User: The target is a MoaD/ThiS family protein from Pseudomonadota: MLNVKVATRLREIYEIPPGAYKVEADTVDSVIAKLDADFPGIRGDVLLQEGGVRPDVVIYLDGEPLAATETARSVAGVSTMRIVQAMAGG

The starting nanobody, numbered sequentially along its chain, is: QVQLQESGGGLVQPGGSLRLSCAASGSDFSILFFGWYRQPPGKQREWVATILDNGRAKYADSVKGRFAISRDNAKNTVYLQMNDLKPEDTAVYYCNAVYDDGLSWGQGTQVTVSS

Predicted complex (target, then binder):
Amino acid sequence: MLNVKVATRLREIYEIPPGAYKVEADTVDSVIAKLDADFPGIRGDVLLQEGGVRPDVVIYLDGEPLAATETARSVAGVSTMRIVQAMAGG
Amino acid sequence: QVQLQESGGGLVQPGGSLRLSCAASGSDFSILFFGWYRQPPGKQREWVATILDNGRAKYADSVKGRFAISRDNAKNTVYLQMNDLKPEDTAVYYCNAVYDDGLSWGQGTQVTVSS
């Protein structure tokens, strides 16, 4: 069971309830696909159409940043995925 | 909004040690975890280490066993102890802080390992 913490602005736009979104999934891509199934459109705010994490977003897996191209990476053993806006401060 | 300031960089011989500091100021109540990153000359910024709010540390393979991240919550400061430094460790080192709805970066501190 993976806990997904969605950036505050995205939670407000898509009316995602406060707290963690809980999901069973194999890869970062599949986590985002399940999130999009419940909140249609959110994939486009996290991933580029052709794949990869958008430049204004960082995904953290238990505090380790995911390289933008590595969305096929397994989430096995990960407790928390955080989707964070990358455009803040230095 | 959190402001971060790194210090402790400098010139060091291979095999030497440095301790980097990153002091957080401003709003500090929401910081979830800190990280250290580095940007070698002509290369992209790469992750070095993270310290989570429960004190657990994670490291990139290239620094495991040589670097240690720690935090002092009373001072709102995170540290990177760098031992057995190599020319490949030459980079500008950045800290960041991740909080509920964003992240902040420091300005960077230069570490140069001369060979």

Reply: All structures here, and all verdicts on whether an edit helps, harms or preserves binding, are computed rather than measured.

User: What does D100I/L103F, in the binder's CDR3, do?

Reply: It is predicted to destabilize the complex, so the starting design remains the incumbent. Leu103 rests against the target's Tyr60, Val84 and Ala86; Phe103 trades Tyr60 for Val58. Ile100, like the aspartate it replaces, only grazes the target. The binder's Asp101 gains hydrogen bonds to target Thr8, apparently without compensating.

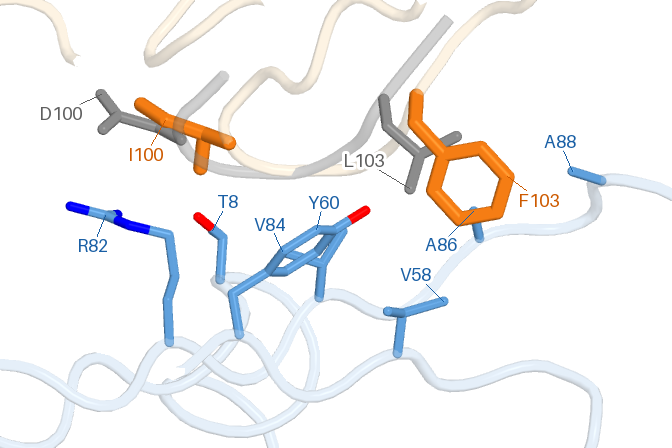
L103F and D100I near target Thr8, Val58, Tyr60 and Val84, with old side chains gray, new ones orange and target residues blue. These views use one predicted model apiece and draw its polar contacts as dashes; the text counts only contacts that most of the models share.

User: How about Y99L/L103Y in the same loop?

Reply: This scores below the incumbent. Position 99 has no lasting contact with either side chain. Tyr103 behaves like phenylalanine, reaching target Val58 and leaving Tyr60, which suggests that a flat ring fits this hydrophobic patch differently from branched leucine.

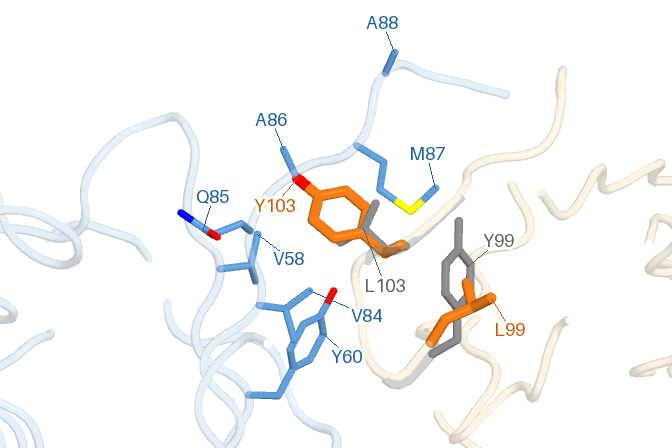
L103Y and Y99L beside target Val58, Tyr60, Val84 and Ala86.

User: And D101G/L103F?

Reply: The predicted effect is strongly negative. Asp101 only brushes target Thr8, whereas Gly101 forms a hydrogen bond with Met87, backbone to backbone. Phe103 shifts as before. Glycine may loosen the loop, but the contacts do not explain so large a drop.

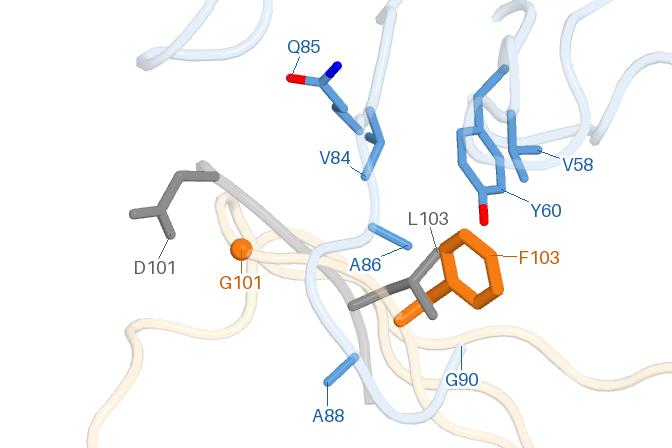
L103F and D101G with target Val58, Tyr60, Val84 and Ala86.

User: What happens with F33M/L103F, which brings in CDR1?

Reply: It is expected to reduce affinity. Flexible Met33 keeps the contacts that Phe33 makes with target Tyr60 and Gly63, but the binder's neighboring Leu32 loses target Arg82. Phe103 again swaps Tyr60 for Val58, so either edit could be responsible.

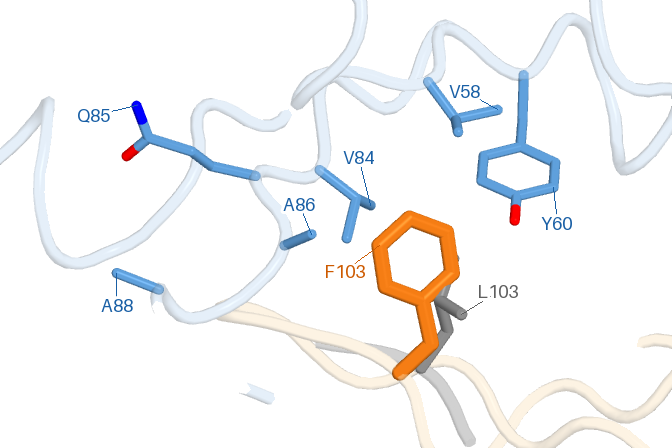
L103F among target Val58, Tyr60, Val84 and Ala86.

User: What about N96F/D101N in CDR3?

Reply: This step scores below the incumbent. Phe96 settles against target Tyr60, which Asn96 hardly reaches, while Asn101 stays at the margin near Thr8 and Met87. The binder's Phe33 also gains target Arg82, and Asp100 gains a backbone hydrogen bond to target Thr8. These added contacts leave the decline unexplained.

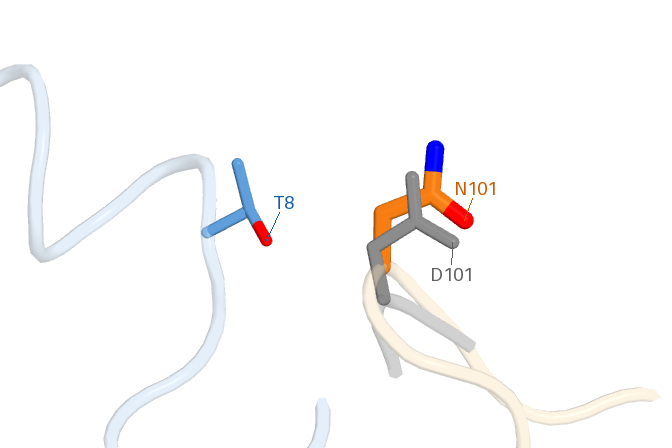
D101N next to target Thr8.

User: How does G102W/L103W fare?

Reply: It is predicted to destabilize the complex greatly. In the incumbent, Gly102 skims target Val84 and Gln85, beside the patch that Leu103 covers. The variant cannot be placed reliably, so its contacts are unknown. Adjacent tryptophans may simply be too bulky here.

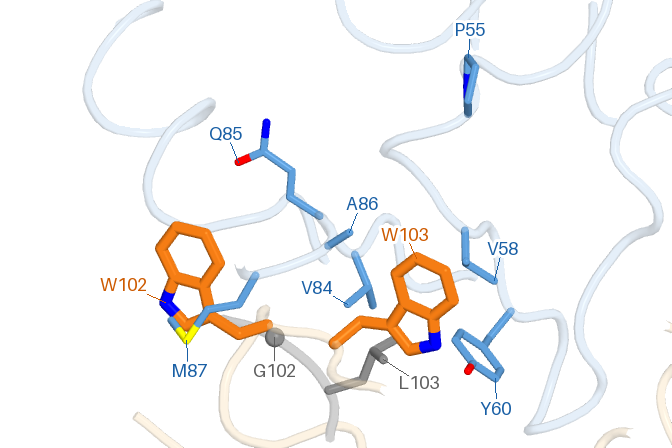
L103W and G102W with target Val58, Tyr60, Val84 and Gln85.

User: What comes of K58Y/L103F?

Reply: The predicted effect is negative. Lys58, in CDR2, forms a salt bridge with target Glu64 and a hydrogen bond to the backbone of Asp62. Tyr58 gives up both and lies against target Gly63, while the binder's Phe33 exchanges Gly63 for Arg82. Phe103 meets target Val58 and Ala86, losing Val84 as well as Tyr60. The cost could arise in either loop.

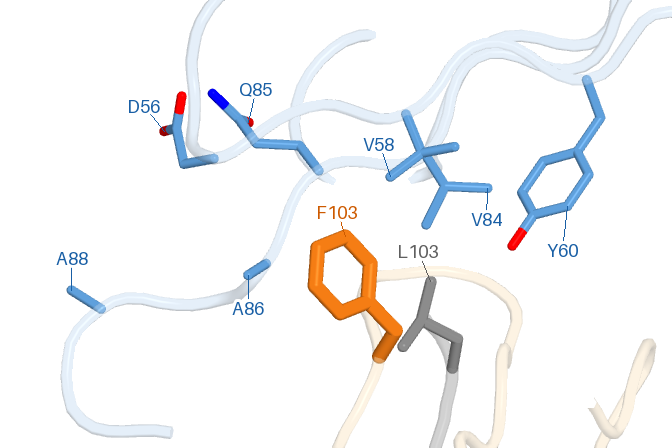
L103F near target Val58, Tyr60, Val84 and Ala86.

User: And L52D/N96L?

Reply: It scores far below the incumbent, with no dependable model of the complex. Leu52, in CDR2, lightly touches target Asp62 and Gly63, so an aspartate there might be repelled by Asp62. Leu96 also removes a polar group next to target Tyr60.

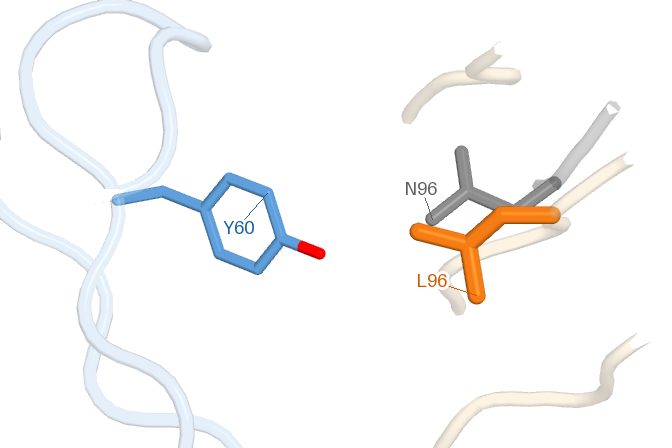
N96L beside target Tyr60.

User: What does F33L/L103K do?

Reply: It is expected to reduce affinity sharply, and the binder's placement becomes uncertain. Leu33 removes the ring lying on target Tyr60 and Gly63, while Lys103 brings a charge to the patch around Val84 and Ala86. Both plausibly weaken hydrophobic packing.

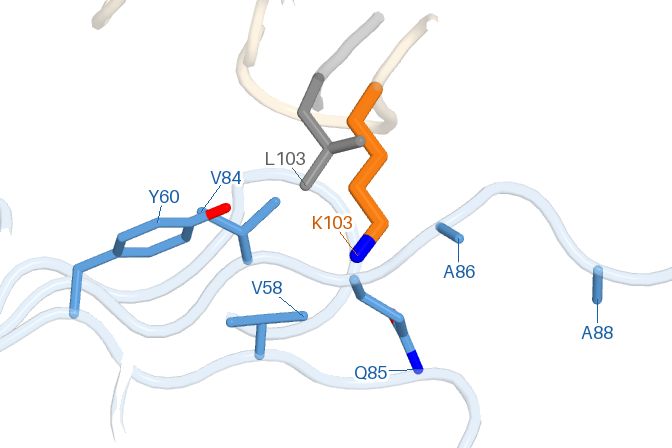
L103K with target Tyr60, Val84 and Ala86.

User: How about L52K/L103Y?

Reply: The predicted effect is strongly negative. Lysine in place of Leu52 might seem a natural partner for target Asp62, but no trustworthy arrangement emerges to support that pairing. Tyr103 also replaces the leucine on target Tyr60, Val84 and Ala86, so the lysine cannot be judged alone.

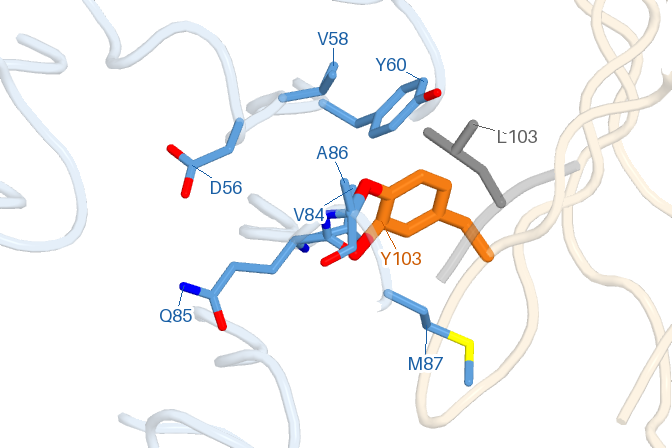
L103Y among target Val58, Tyr60, Val84 and Ala86.

User: What happens with L52F/D101Q?

Reply: It is predicted to stabilize the complex and becomes the incumbent. Phe52 lies against target Asp62 and Gly63, which leucine only grazes. Glycine leaves its backbone exposed, offering a plausible resting place for a flat ring. Gln101 remains in slight contact with target Thr8, while the binder's Asp100 gains a backbone hydrogen bond to that threonine. Either edit may contribute.

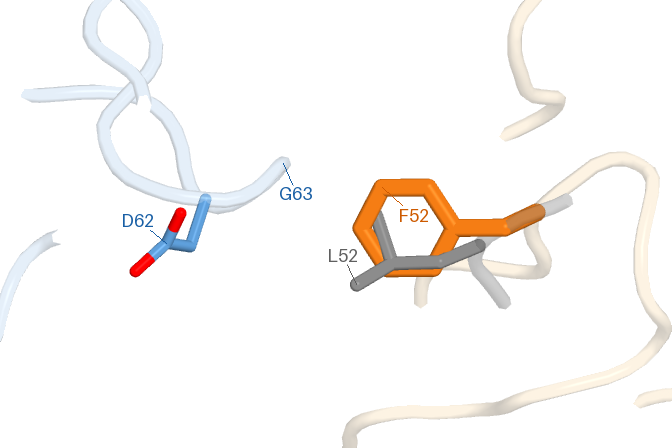
L52F beside target Asp62 and Gly63.

User: On that background, what about T50I/L103N?

Reply: This scores far below the new incumbent and yields no reliable binding geometry. Thr50, in CDR2, touches target Gly63 and hydrogen bonds to its backbone; isoleucine lacks the hydroxyl for that bond. Asn103 puts a polar amide where the incumbent's leucine covers target Val58, Val84 and Ala86. Both look like chemical mismatches.

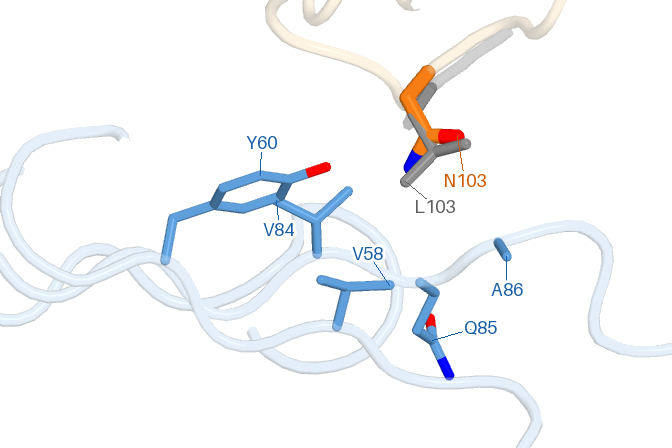
L103N, laid onto the earlier design's pose, with target Val58, Val84 and Ala86.

User: And L32D/K58Y?

Reply: It is expected to enhance affinity, and both edits join L52F/D101Q in the incumbent. Leu32, in CDR1, merely leans on target Arg82, whereas Asp32 forms salt bridges with both Lys5 and Arg82. Tyr58 exchanges lysine's bonds to target Asp62 and Glu64 for packing against Asp62.

Target Arg82 loses a salt bridge with the binder's Asp100 but gains packing from Phe33 and Val98 and a backbone hydrogen bond from Tyr99. Since K58Y also appears in an earlier losing pair, charge matching by Asp32 is an appealing explanation, though no step isolates it.

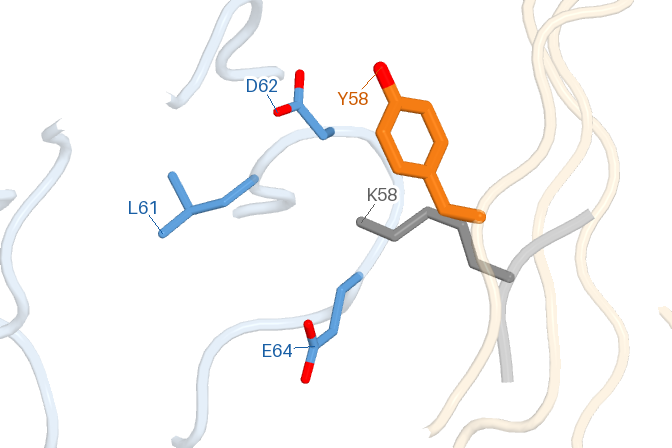
K58Y near target Leu61, Asp62 and Glu64.

User: From there, how does F33Y/Y58F fare?

Reply: It is predicted to destabilize the complex severely. Tyr33 keeps target Tyr60, Gly63 and Arg82, and Phe58 keeps Asp62, so the contacts do not account for the result. One ring gains a hydroxyl and the other loses one. Burying the new polar group at position 33 might be costly, but that is conjecture.

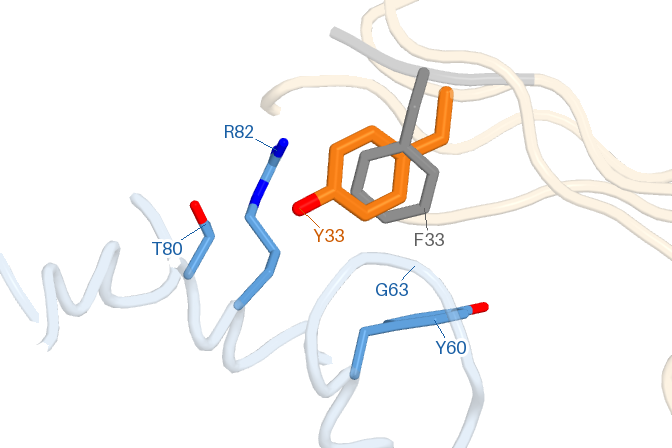
F33Y with target Tyr60, Gly63, Thr80 and Arg82.

User: What does Y58R/V98M do?

Reply: The predicted effect is strongly negative, and the variant's position on the target is unresolved. Arg58 restores a positive charge near the target's acidic loop but removes the ring on Asp62. In CDR3, compact Val98 sits against target Tyr60 and Arg82, where the longer methionine may not fit.

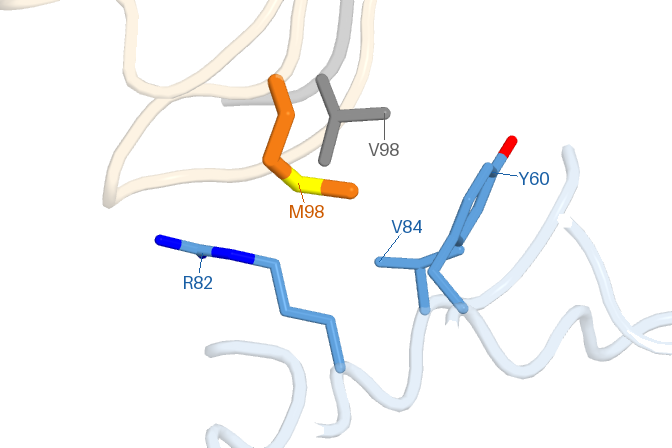
V98M beside target Tyr60, Arg82 and Val84.

User: And T50R/L103V?

Reply: It is expected to reduce affinity greatly, leaving no credible structure to inspect. Arginine is probably too large to reproduce the close hydrogen bond from Thr50 to target Gly63. Valine stays hydrophobic but may fall short of target Val84, which Leu103 reaches.

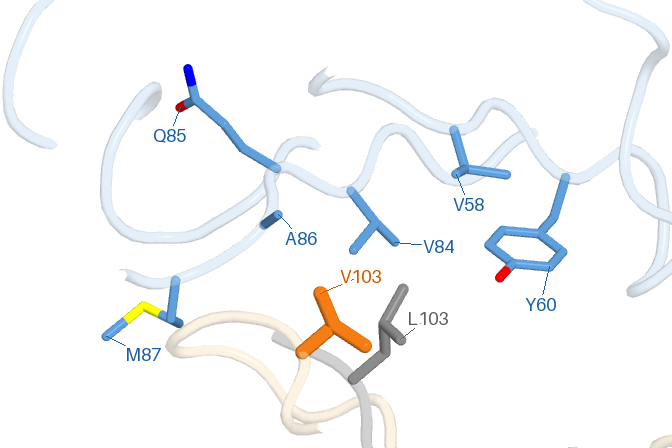
L103V near target Val58, Tyr60, Val84 and Ala86.

User: Which design comes out best overall?

Reply: The incumbent carrying L32D/L52F/K58Y/D101Q scores far above the start and has a confidently predicted interface: QVQLQESGGGLVQPGGSLRLSCAASGSDFSIDFFGWYRQPPGKQREWVATIFDNGRAYYADSVKGRFAISRDNAKNTVYLQMNDLKPEDTAVYYCNAVYDQGLSWGQGTQVTVSS

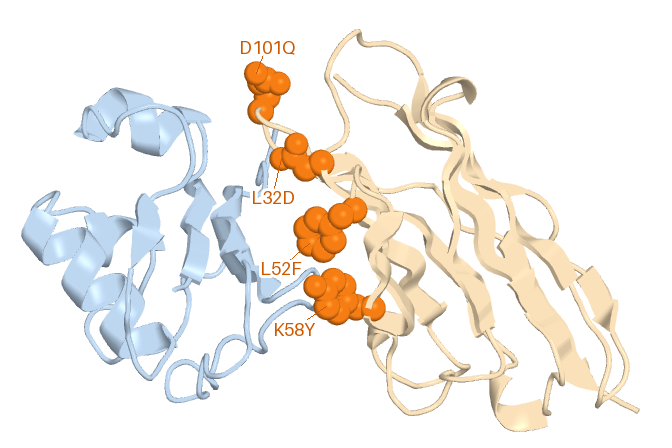
The whole final complex, with the target pale blue, the binder pale orange and the side chains that differ from the start as orange spheres.

User: What does this target want from a binder?

Reply: The predictions favor acidic side chains facing the target's Lys5 and Arg82. The binder's Asp32 bridges both, and Asp100 also pairs with Lys5. Next to these charges, they favor nonpolar Phe33 and compact Val98 on target Tyr60 and Arg82, with the binder's Asn96 hydrogen bonding to Tyr60.

Along the target's loop from Asp62 to Pro65, they favor a small hydrogen bond donor at binder position 50 and rings at 52 and 58, while framework Tyr37 and Trp47 cover Pro65. Against target Val84, they favor keeping the binder's Leu103: every step that replaces it loses, whether the newcomer is aromatic, charged, polar or smaller.

Because the edits come in pairs, lessons about single positions remain inferences. With that limit, the predictions argue against charge at binder position 52, extra bulk at 50, 96, 98 or 102, and replacing Phe33, even with something as similar as tyrosine.